Engineer: The target is the outer-membrane lipoprotein LolB from Alcaligenaceae: MVVTRMLRSLAASAMVMTLAACAVAPAPAPMSSTESFQRSGRFALNVDRADGSKDAVQGGFLWQQTAQQLQLDLNNPMGTVLARVTVTDQGARLQRPNGEIEEAASPDQLVEQLIGYVIPVEGMRDWLKGQTGSRPVSDLQQEQQRPSYFQQDGWRVRMQRYDDLGPRLLQMNRNQAQQAISVRVVVDY

The starting binder is a nanobody, numbered sequentially along its chain: QVQLVETGGGLVQPGGSLRLSCTASGFTLRGYEMNWVRQAPGKGLEWLSLIIELFNYISYADSVKGRFTISRDNAKNTLYLQMNSLQPDDTAVYFCARLRYYGEEDLGEPSYHWGQGTQVTVSS

Computed backbone of the complex, before any changes:
Amino acid sequence: MVVTRMLRSLAASAMVMTLAACAVAPAPAPMSSTESFQRSGRFALNVDRADGSKDAVQGGFLWQQTAQQLQLDLNNPMGTVLARVTVTDQGARLQRPNGEIEEAASPDQLVEQLIGYVIPVEGMRDWLKGQTGSRPVSDLQQEQQRPSYFQQDGWRVRMQRYDDLGPRLLQMNRNQAQQAISVRVVVDY
Amino acid sequence: QVQLVETGGGLVQPGGSLRLSCTASGFTLRGYEMNWVRQAPGKGLEWLSLIIELFNYISYADSVKGRFTISRDNAKNTLYLQMNSLQPDDTAVYFCARLRYYGEEDLGEPSYHWGQGTQVTVSS
């Protein structure tokens, strides 16, 4: 049928016209609390202690952030949510699949209660976006005008493999109290 | 180097019980998803149970729920599978497996590190 082949050619032309009309003039996003940010991936924690002992924790995560709320899901490859951390201006709450709930003033305290180490969840609000945030930094290095390395709050932070939303590889290292702590975050989406 | 060694298999009569052990070396159990899986003669792998100590999470396949119990002893770095009410259909090689999200390469797909397995035979 000759007519059907001509219709497909016209559809390609219409797509060009719609892009020019719609994409040119979106209003600037207000500095509002409705903007959201989401990433998912995997993490590995490794700890070397001065006595030669070691610890390691691995898992998956889903990070969902707005101005009003952070939700961090820790999960397995099958998608089972093993812990859900919710952070608001009222504090932080951890919920397990069996319904158990723990609360703390900050997500860093909750994650420390869960895994036994201080992990910089609050810092990652900025770091997952490729930003250093408002707290002081030192030794800032940039690649293509984006942070690639800095120190903040006692952490050495390396950011690599940027996409449009931020780094897809985040390596965080800290030495404290005779422990060497390494947290690696790999963003899959 | 990571190693998993299963022990405790053997011959048992129907209705009997066995406890399998999986002794881990080169890593600490608490931070990893640990699994029990079996393979009956001529069949594929059948997942049985998992434990993730850090999250207080345990799950069982319907085929073994109520009969099998997964547990661990952190001091011995050992995973257990208590198997009760064994039937001939439970005859298999039993493996423990550690889920690994990634290692030093950090870009690989999730994978399992397997033990060598232990034979369980249920026969009248």
């Amino acid at each position: 049928m000759v007519v059907t082949r001509m219709l497909r050619s016209l559809a390609a032309s219409a797509m060009v016209m719609t892009l020019a009309a719609c994409a040119v003039a979106p209003a600037p996003a207000p500095m509002s609390s409705t903007e959201s940010f989401q990433r998912s991936g995997r993490f590995a924690l490794n700890v070397d202690r001065a006595d030669g002992s070691k610890d390691a924790v691995q898992g998956g995560f889903l990070w969902q952030q707005t101005a009003q709320q952070l939700q961090l899901d820790l999960n397995n490859p099958m998608g089972t949510v093993l812990a859900r951390v919710t952070v608001t201006d009222q504090g932080a709450r951890l919920q397990r699949p069996n319904g158990e709930i723990e609360e703390a003033a900050s997500p860093d305290q909750l994650v420390e209660q869960l895994i036994g180490y201080v992990i910089p969840v609050e810092g990652m609000r900025d770091w997952l976006k490729g930003q250093t945030g408002s707290r002081p930094v030192s030794d800032l290095q940039q690649e293509q005008q984006r942070p690639s390395y800095f120190q903040q709050d006692g952490w050495r932070v390396r950011m690599q493999r940027y996409d449009d939303l931020g780094p897809r590889l985040l390596q965080m290292n800290r030495n404290q109290a005779q422990q060497a702590i390494s947290v690696r975050v790999v963003v899959d989406y | 180097q990571v190693q998993l060694v299963e022990t405790g298999g053997g011959l048992v009569q129907p209705g009997g019980s066995l406890r399998l052990s999986c002794t881990a070396s080169g890593f600490t159990l608490r931070g990893y998803e640990m699994n029990w899986v079996r393979q009956a003669p001529g069949k594929g792998l059948e997942w049985l149970s998992l434990i993730i100590e850090l999250f207080n999470y345990i799950s069982y396949a319907d085929s073994v729920k109520g009969r099998f119990t997964i547990s661990r002893d952190n001091a011995k770095n050992t995973l257990y599978l208590q198997m009760n009410s064994l039937q001939p259909d439970d005859t298999a090689v039993y493996f423990c497996a550690r889920l690994r999200y990634y290692g030093e390469e950090d870009l690989g797909e999730p994978s399992y590190h397997w033990g060598q397995g232990t034979q369980v035979t249920v026969s009248s």

Analyst: Every structure and binding outcome here comes from a computational prediction, not a measurement.

Engineer: The binder's Glu104, in CDR3, has no steady contact with the target. If the E104Y mutant were made, would it lose grip?

Analyst: No, its predicted grip stays about the same. Tyr104 rests against the target's Asn46, and the binder's Leu107 gains contacts while its Gly31, Tyr32 and Tyr101 lose some. These may cancel out. The starting design remains the current lead.

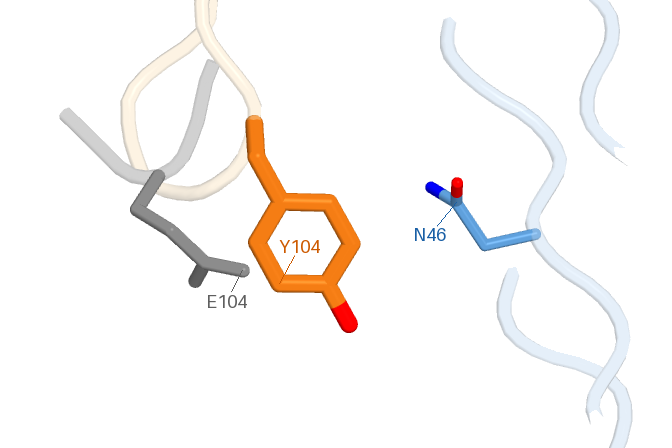
E104Y beside the target's Asn46, with the old side chain in gray, the new one in orange and target residues in blue. Here and below, any dashes link polar atoms that lie close in one sampled model; a bond that most other predictions lack is treated as absent in the text.

Engineer: In CDR1, Glu33 hydrogen-bonds to the target's Asn76. Tell me what E33K does to affinity.

Analyst: It lowers predicted affinity sharply, so Glu33 stays. The mutant can't be placed reliably on the target, leaving no new contacts to read. Lysine reverses the charge and can't accept a hydrogen bond, so it probably fails to partner Asn76.

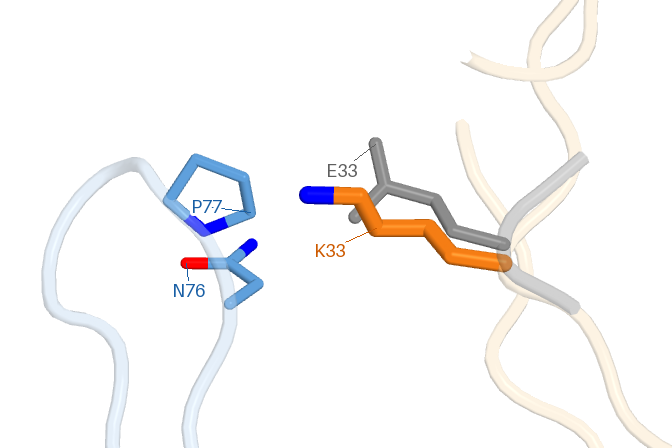
E33K laid onto the earlier design's pose, near the target's Asn76 and Pro77.

Engineer: Tyr102 in CDR3 lies against the target's Phe43, Ala44, Arg184 and Val186. It hydrogen-bonds to the backbones of Ala44 and Arg184, and its own backbone bonds to Gln58. How's binding affected by Y102M?

Analyst: Positively, in the prediction, and this becomes the current lead. The pose shifts, and Met102 keeps that packing and the Gln58 bond while also reaching the target's Arg42. The binder's Leu107 gains a backbone bond to Arg42, though the tyrosine's side-chain bonds and the binder's Asp106 salt bridges disappear. A flexible, nonpolar side chain may let the loop settle better on these strands.

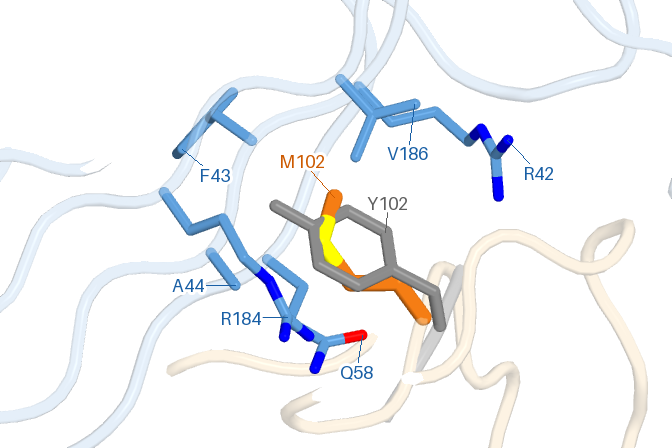
Y102M with the old binder laid onto the new pose, among the target's Arg42, Phe43, Ala44, Gln58, Arg184 and Val186.

Engineer: In this lead, the binder's Glu104 makes a backbone hydrogen bond to the target's Arg184. Would E104Y loosen the grip here?

Analyst: Yes, the modelled grip loosens, and Glu104 stays. The pose moves, and Tyr104 only grazes Arg184, without the bond. The same change was neutral when this position had no steady contact, so its cost probably depends on how the loop sits.

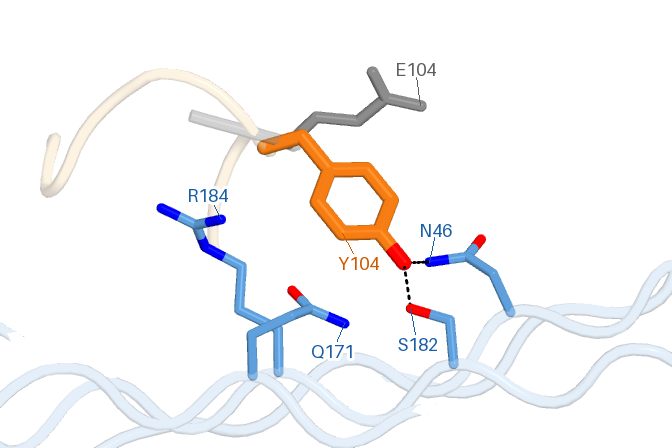
E104Y near the target's Asn46, Gln171, Ser182 and Arg184.

Engineer: Arg100 in CDR3 only brushes the target's Gln58. What does R100G do to affinity?

Analyst: It raises computed affinity, so the current lead now carries Y102M/R100G. Gly100 itself hardly meets the target, but the pose shifts. The binder's Leu99 reaches the target's Met78, Tyr101 bonds to the target's Gly59 backbone, and Phe55 makes a backbone bond to the target's Arg96, while some other contacts lapse. Glycine's small size and backbone freedom may help its neighbours seat themselves.

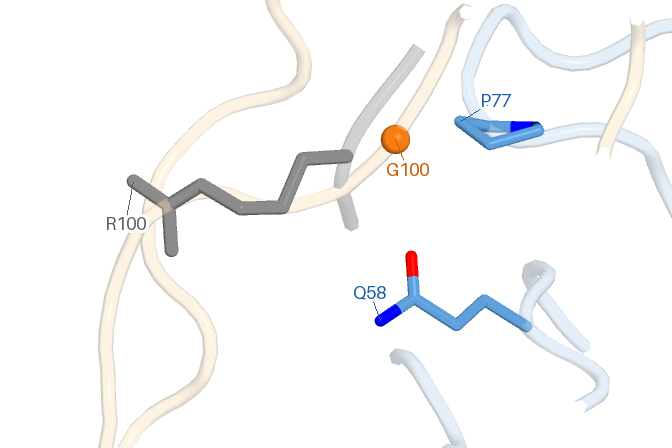
R100G beside the target's Gln58 and Pro77.

Engineer: Phe55 in CDR2 nestles among the target's Leu74, Leu82, Ala83 and Leu114, with that backbone bond to Arg96. How's binding affected by F55Y?

Analyst: Positively, as modelled, making Y102M/R100G/F55Y the current lead. Tyr55 keeps an aromatic ring in the same hydrophobic patch and makes the same backbone bond, so the contacts don't explain the gain.

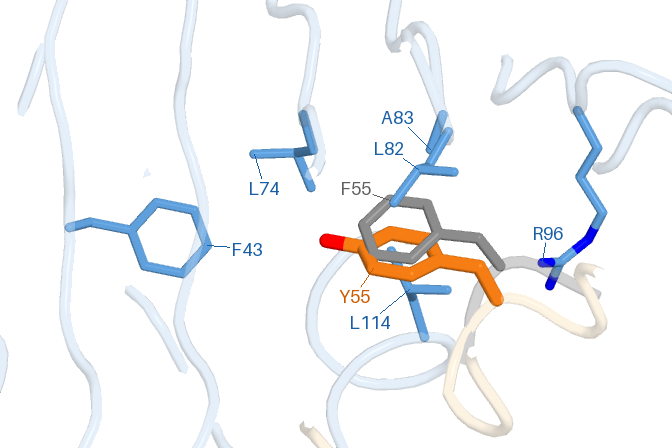
F55Y with the old binder laid onto the new pose, among the target's Phe43, Leu74, Leu82, Ala83, Arg96 and Leu114.

Engineer: Gly31 in CDR1 skims the target's Ala56, Val57 and Gln58. If the G31S mutant were made, would it lose grip?

Analyst: Yes, its grip is predicted to loosen, so Gly31 stays. Ser31 hydrogen-bonds to the target's Asp55 and the Ala56 backbone, and leans on Ala56. However, the binder's Arg30 loses its bond to the target's Ile115, and Tyr32 comes off the target's Gln58. Making room for a side chain here seems to cost the neighbours more than the new bonds repay.

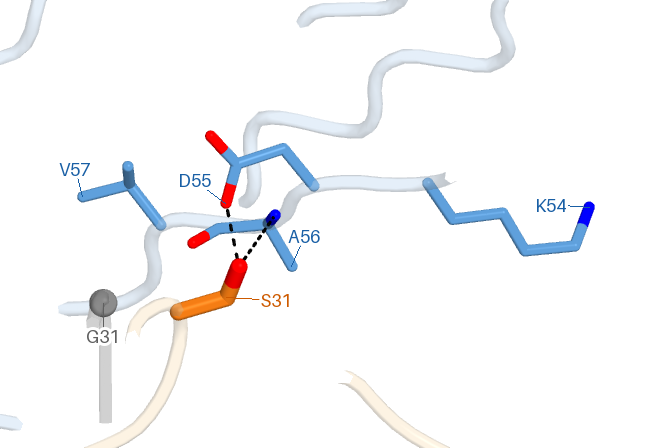
G31S alongside the target's Lys54, Asp55, Ala56 and Val57.

Engineer: Leu54 in CDR2 touches the target's Val57, on a strand, and Ile115, on a helix. Tell me what L54W does to affinity.

Analyst: It lowers predicted affinity a great deal, and the lead is unchanged. Trp54 keeps both partners and adds the target's Leu82 and Leu114. The binder's Tyr55 gains a bond to the Leu82 backbone but leaves the target's Leu74, and Arg30 and Tyr32 in CDR1 also lose contacts. The large ring probably crowds a patch that was already well filled.

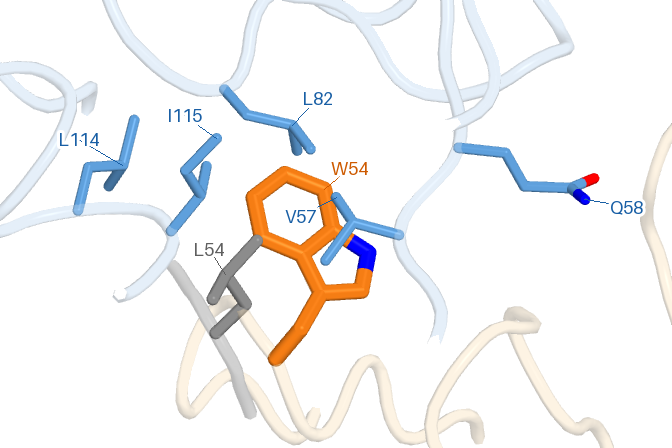
L54W among the target's Val57, Gln58, Leu82, Leu114 and Ile115.

Engineer: Leu107 in CDR3 now covers the target's Arg42, Phe43, Ala44 and Val186. How's binding affected by L107Q?

Analyst: Negatively, by the prediction, so Leu107 stays. In a shifted pose, Gln107 makes only glancing contact with the target's Arg42 and Arg161. The binder's Asp106 gains a salt bridge to the target's Arg184, but neighbouring Glu105 loses its links to Arg161 and Arg184. A polar amide is likely a poor cover for this largely nonpolar surface.

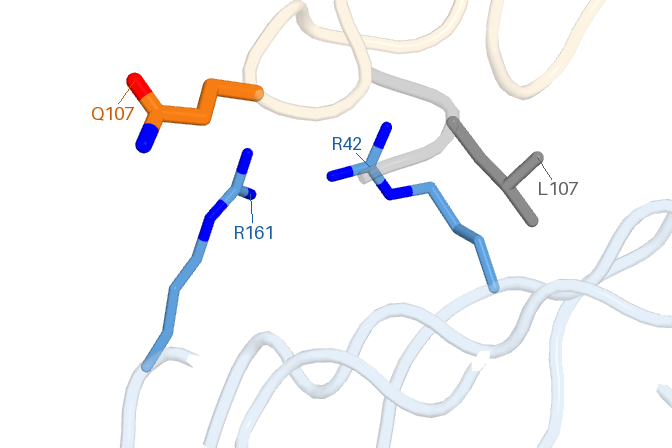
L107Q with the old binder laid onto the new pose, near the target's Arg42 and Arg161.

Engineer: Take the same leucine on the same patch. Would the L107F mutant lose grip?

Analyst: No, its expected grip is about the same, and the lead keeps leucine. Phe107 covers the same target residues plus Arg184. Set beside glutamine, this suggests that hydrophobic character matters more here than exact shape.

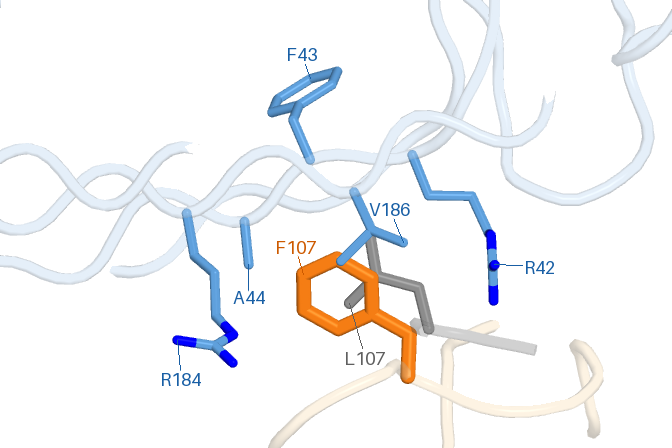
L107F with the target's Arg42, Phe43, Ala44, Arg184 and Val186.

Engineer: The binder's Tyr101 lies across the target's Arg42, Gln58, Gly59 and Pro77. Its backbone bonds to Gln58 and its hydroxyl to the Gly59 backbone. What does Y101F do to affinity?

Analyst: It leaves predicted affinity essentially unchanged, and Tyr101 stays. Phe101 gives up the Gly59 bond but retains the packing and the Gln58 bond. The hydroxyl therefore appears to add little, perhaps because forming its bond means giving up bonds to water.

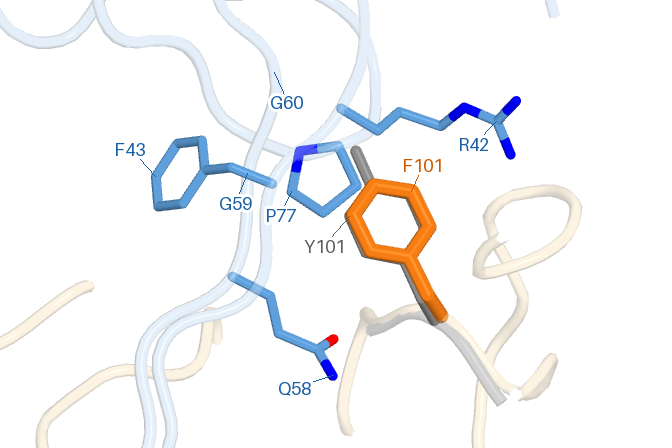
Y101F with the target's Arg42, Phe43, Gln58, Gly59, Gly60 and Pro77.

Engineer: Back to the binder's Leu54, between the target's Val57 and Ile115. How's binding affected by L54P?

Analyst: Negatively, as computed, so leucine stays. Pro54 holds Val57 but no longer reaches Ile115, and the binder's Tyr32 slips off the target's Ala56. Proline is shorter and constrains the backbone. With tryptophan also unfavorable, the site seems to suit a medium-sized hydrophobic side chain.

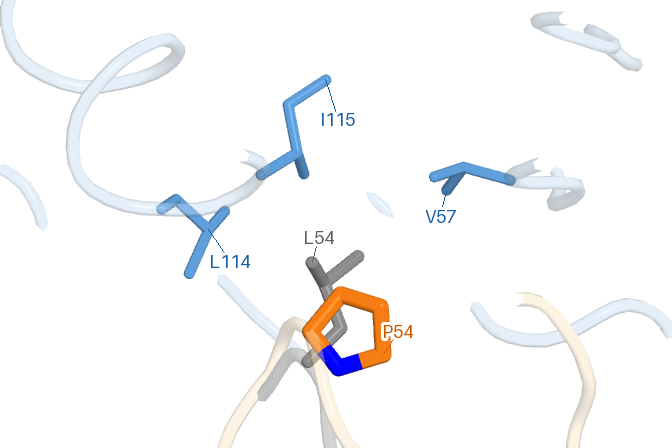
L54P near the target's Val57, Leu114 and Ile115.

Engineer: The binder's Glu33 still hydrogen-bonds to the target's Asn76. If the E33H mutant were made, would it lose grip?

Analyst: Yes, its predicted grip loosens greatly, and Glu33 stays. His33 sits against the target's Asn76 and Pro77 without making the bond. Both histidine and lysine fare badly, which points to a need for glutamate's reach and its bond-accepting carboxylate.

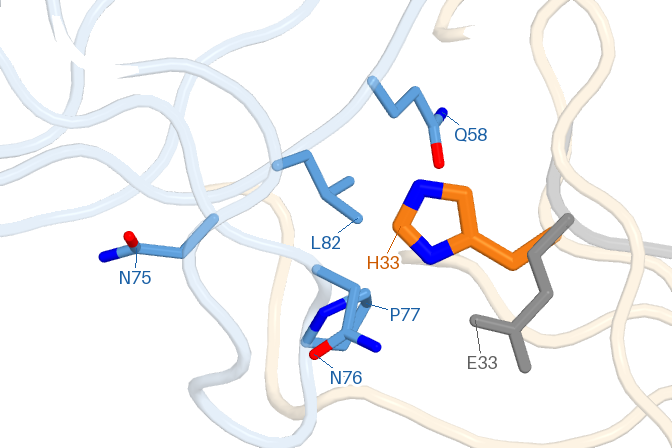
E33H among the target's Gln58, Asn75, Asn76, Pro77 and Leu82.

Engineer: Next door in CDR1, Tyr32 rests on the target's Ala56 and Gln58. Tell me what Y32F does to affinity.

Analyst: It leaves modelled affinity about where it was, so the lead keeps tyrosine. Phe32 touches the same residues, suggesting that the ring supplies the contact and the hydroxyl is dispensable.

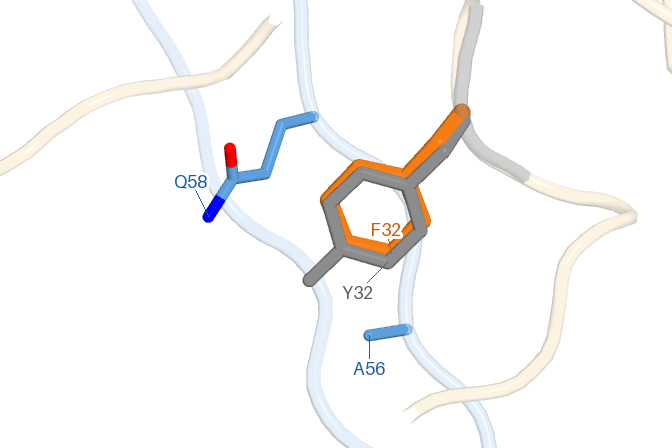
Y32F beside the target's Ala56 and Gln58.

Engineer: Tyr112, late in CDR3, leans on the target's Met78. How's binding affected by Y112I?

Analyst: Negatively, in the prediction, and Tyr112 stays. Ile112 finds no lasting contact with the target. It is hydrophobic, but its shorter, branched side chain probably can't reach the methionine on that loop.

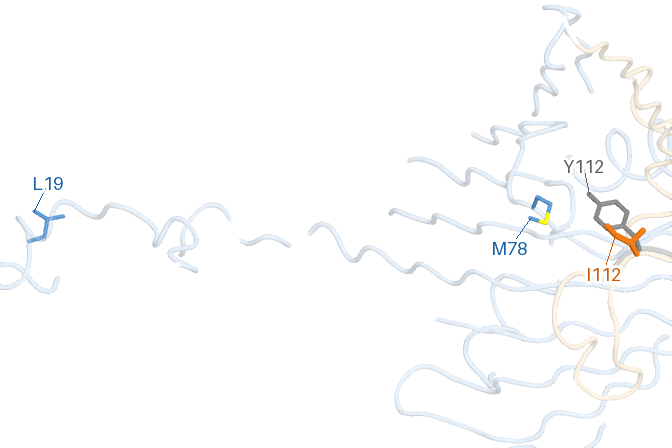
Y112I with the target's Leu19 and Met78.

Engineer: The binder's Leu99 meets the same target loop at Pro77 and Met78. Would the L99G mutant lose grip?

Analyst: Yes, its computed grip is far looser, so Leu99 stays. Gly99 has no steady contact, and the pose shifts. The binder's Met102 picks up the target's Ala44 and Arg184, but the binder loses its bonds from Glu33 to Asn76 and Tyr101 to Gly59, along with the salt bridge from Glu105 to Arg161. Leucine likely both covers the target loop and braces the surrounding interface.

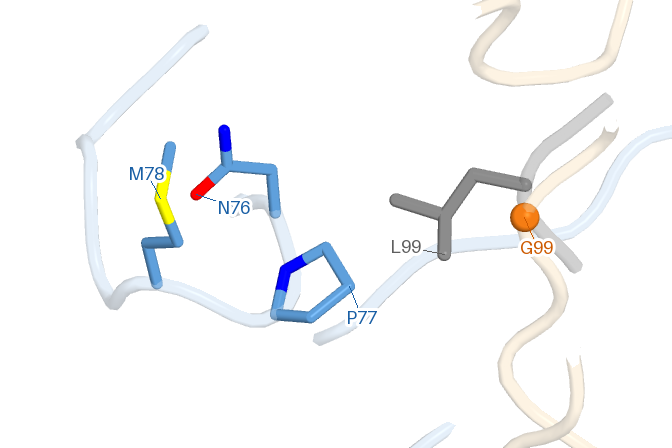
L99G near the target's Asn76, Pro77 and Met78.

Engineer: Return to the binder's Tyr112, against the target's Met78. What does Y112Q do to affinity?

Analyst: It lowers predicted affinity, and the lead stands. The pose moves, and Gln112 leaves Met78, coming only faintly into contact with the target's Val16 and Met17. Neither isoleucine nor glutamine holds the methionine, so a broad aromatic face is probably what suits it.

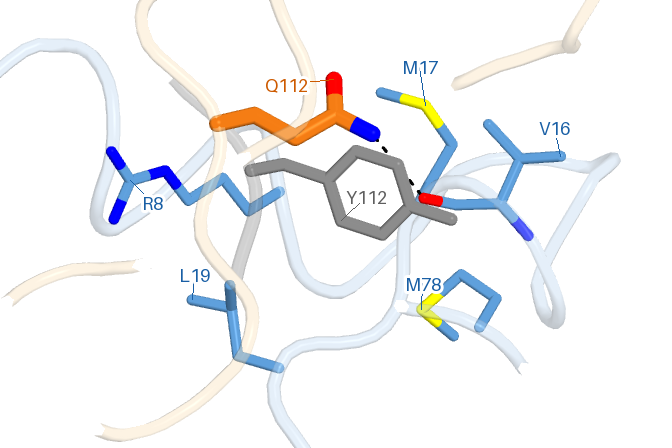
Y112Q with the target's Arg8, Val16, Met17, Leu19 and Met78.

Engineer: Which design comes out best overall?

Analyst: The Y102M/R100G/F55Y mutant. It is predicted to bind far better than the start, and its interface is modelled with confidence. Its sequence is: QVQLVETGGGLVQPGGSLRLSCTASGFTLRGYEMNWVRQAPGKGLEWLSLIIELYNYISYADSVKGRFTISRDNAKNTLYLQMNSLQPDDTAVYFCARLGYMGEEDLGEPSYHWGQGTQVTVSS

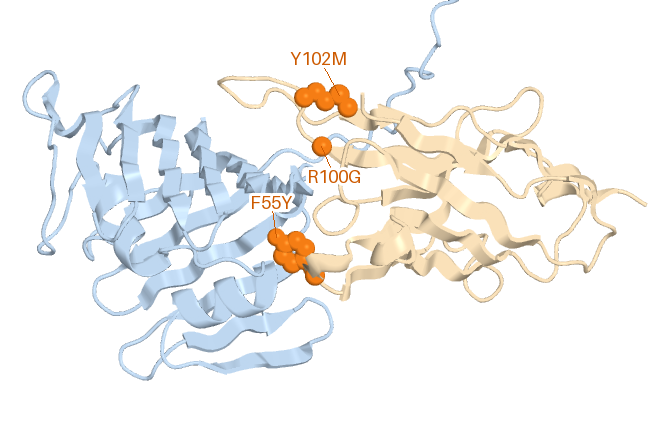
The whole final complex, with the target in pale blue, the binder in pale orange and the side chains changed by Y102M/R100G/F55Y as orange spheres.

Engineer: What does this target want from a binder?

Analyst: The predictions favor a firm hold on the target's stretch from Asn76 to Met78. On the binder, that means glutamate at 33 to bond with Asn76, leucine at 99 against Pro77 and Met78, and an aromatic ring at 112 on Met78.

They also favor a close hydrophobic fit from CDR2. A medium-sized leucine at 54 spans the target's Val57 and Ile115, and tyrosine does better than phenylalanine at 55, among the target's Leu74, Leu82, Ala83 and Leu114.

Along the target's strands, the preference is for rings at binder positions 32 and 101, with or without a hydroxyl, and leucine or phenylalanine at 107. Glycine is favored at 31 and 100, methionine at 102, and glutamate at 104 once that methionine is present. These may act through loop shape, since none is a steady contact in the final model. The binder's Arg30 and Glu105 form salt bridges to the target's Asp55 and Arg161, though no mutant tests them directly.

The predictions weigh most heavily against lysine or histidine at binder position 33, tryptophan at 54 and glycine at 99. They also disfavor serine at 31, proline at 54, a polar amide at 107 and losing the ring at 112. A change that adds contacts of its own can still weaken predicted binding when its neighbours lose theirs.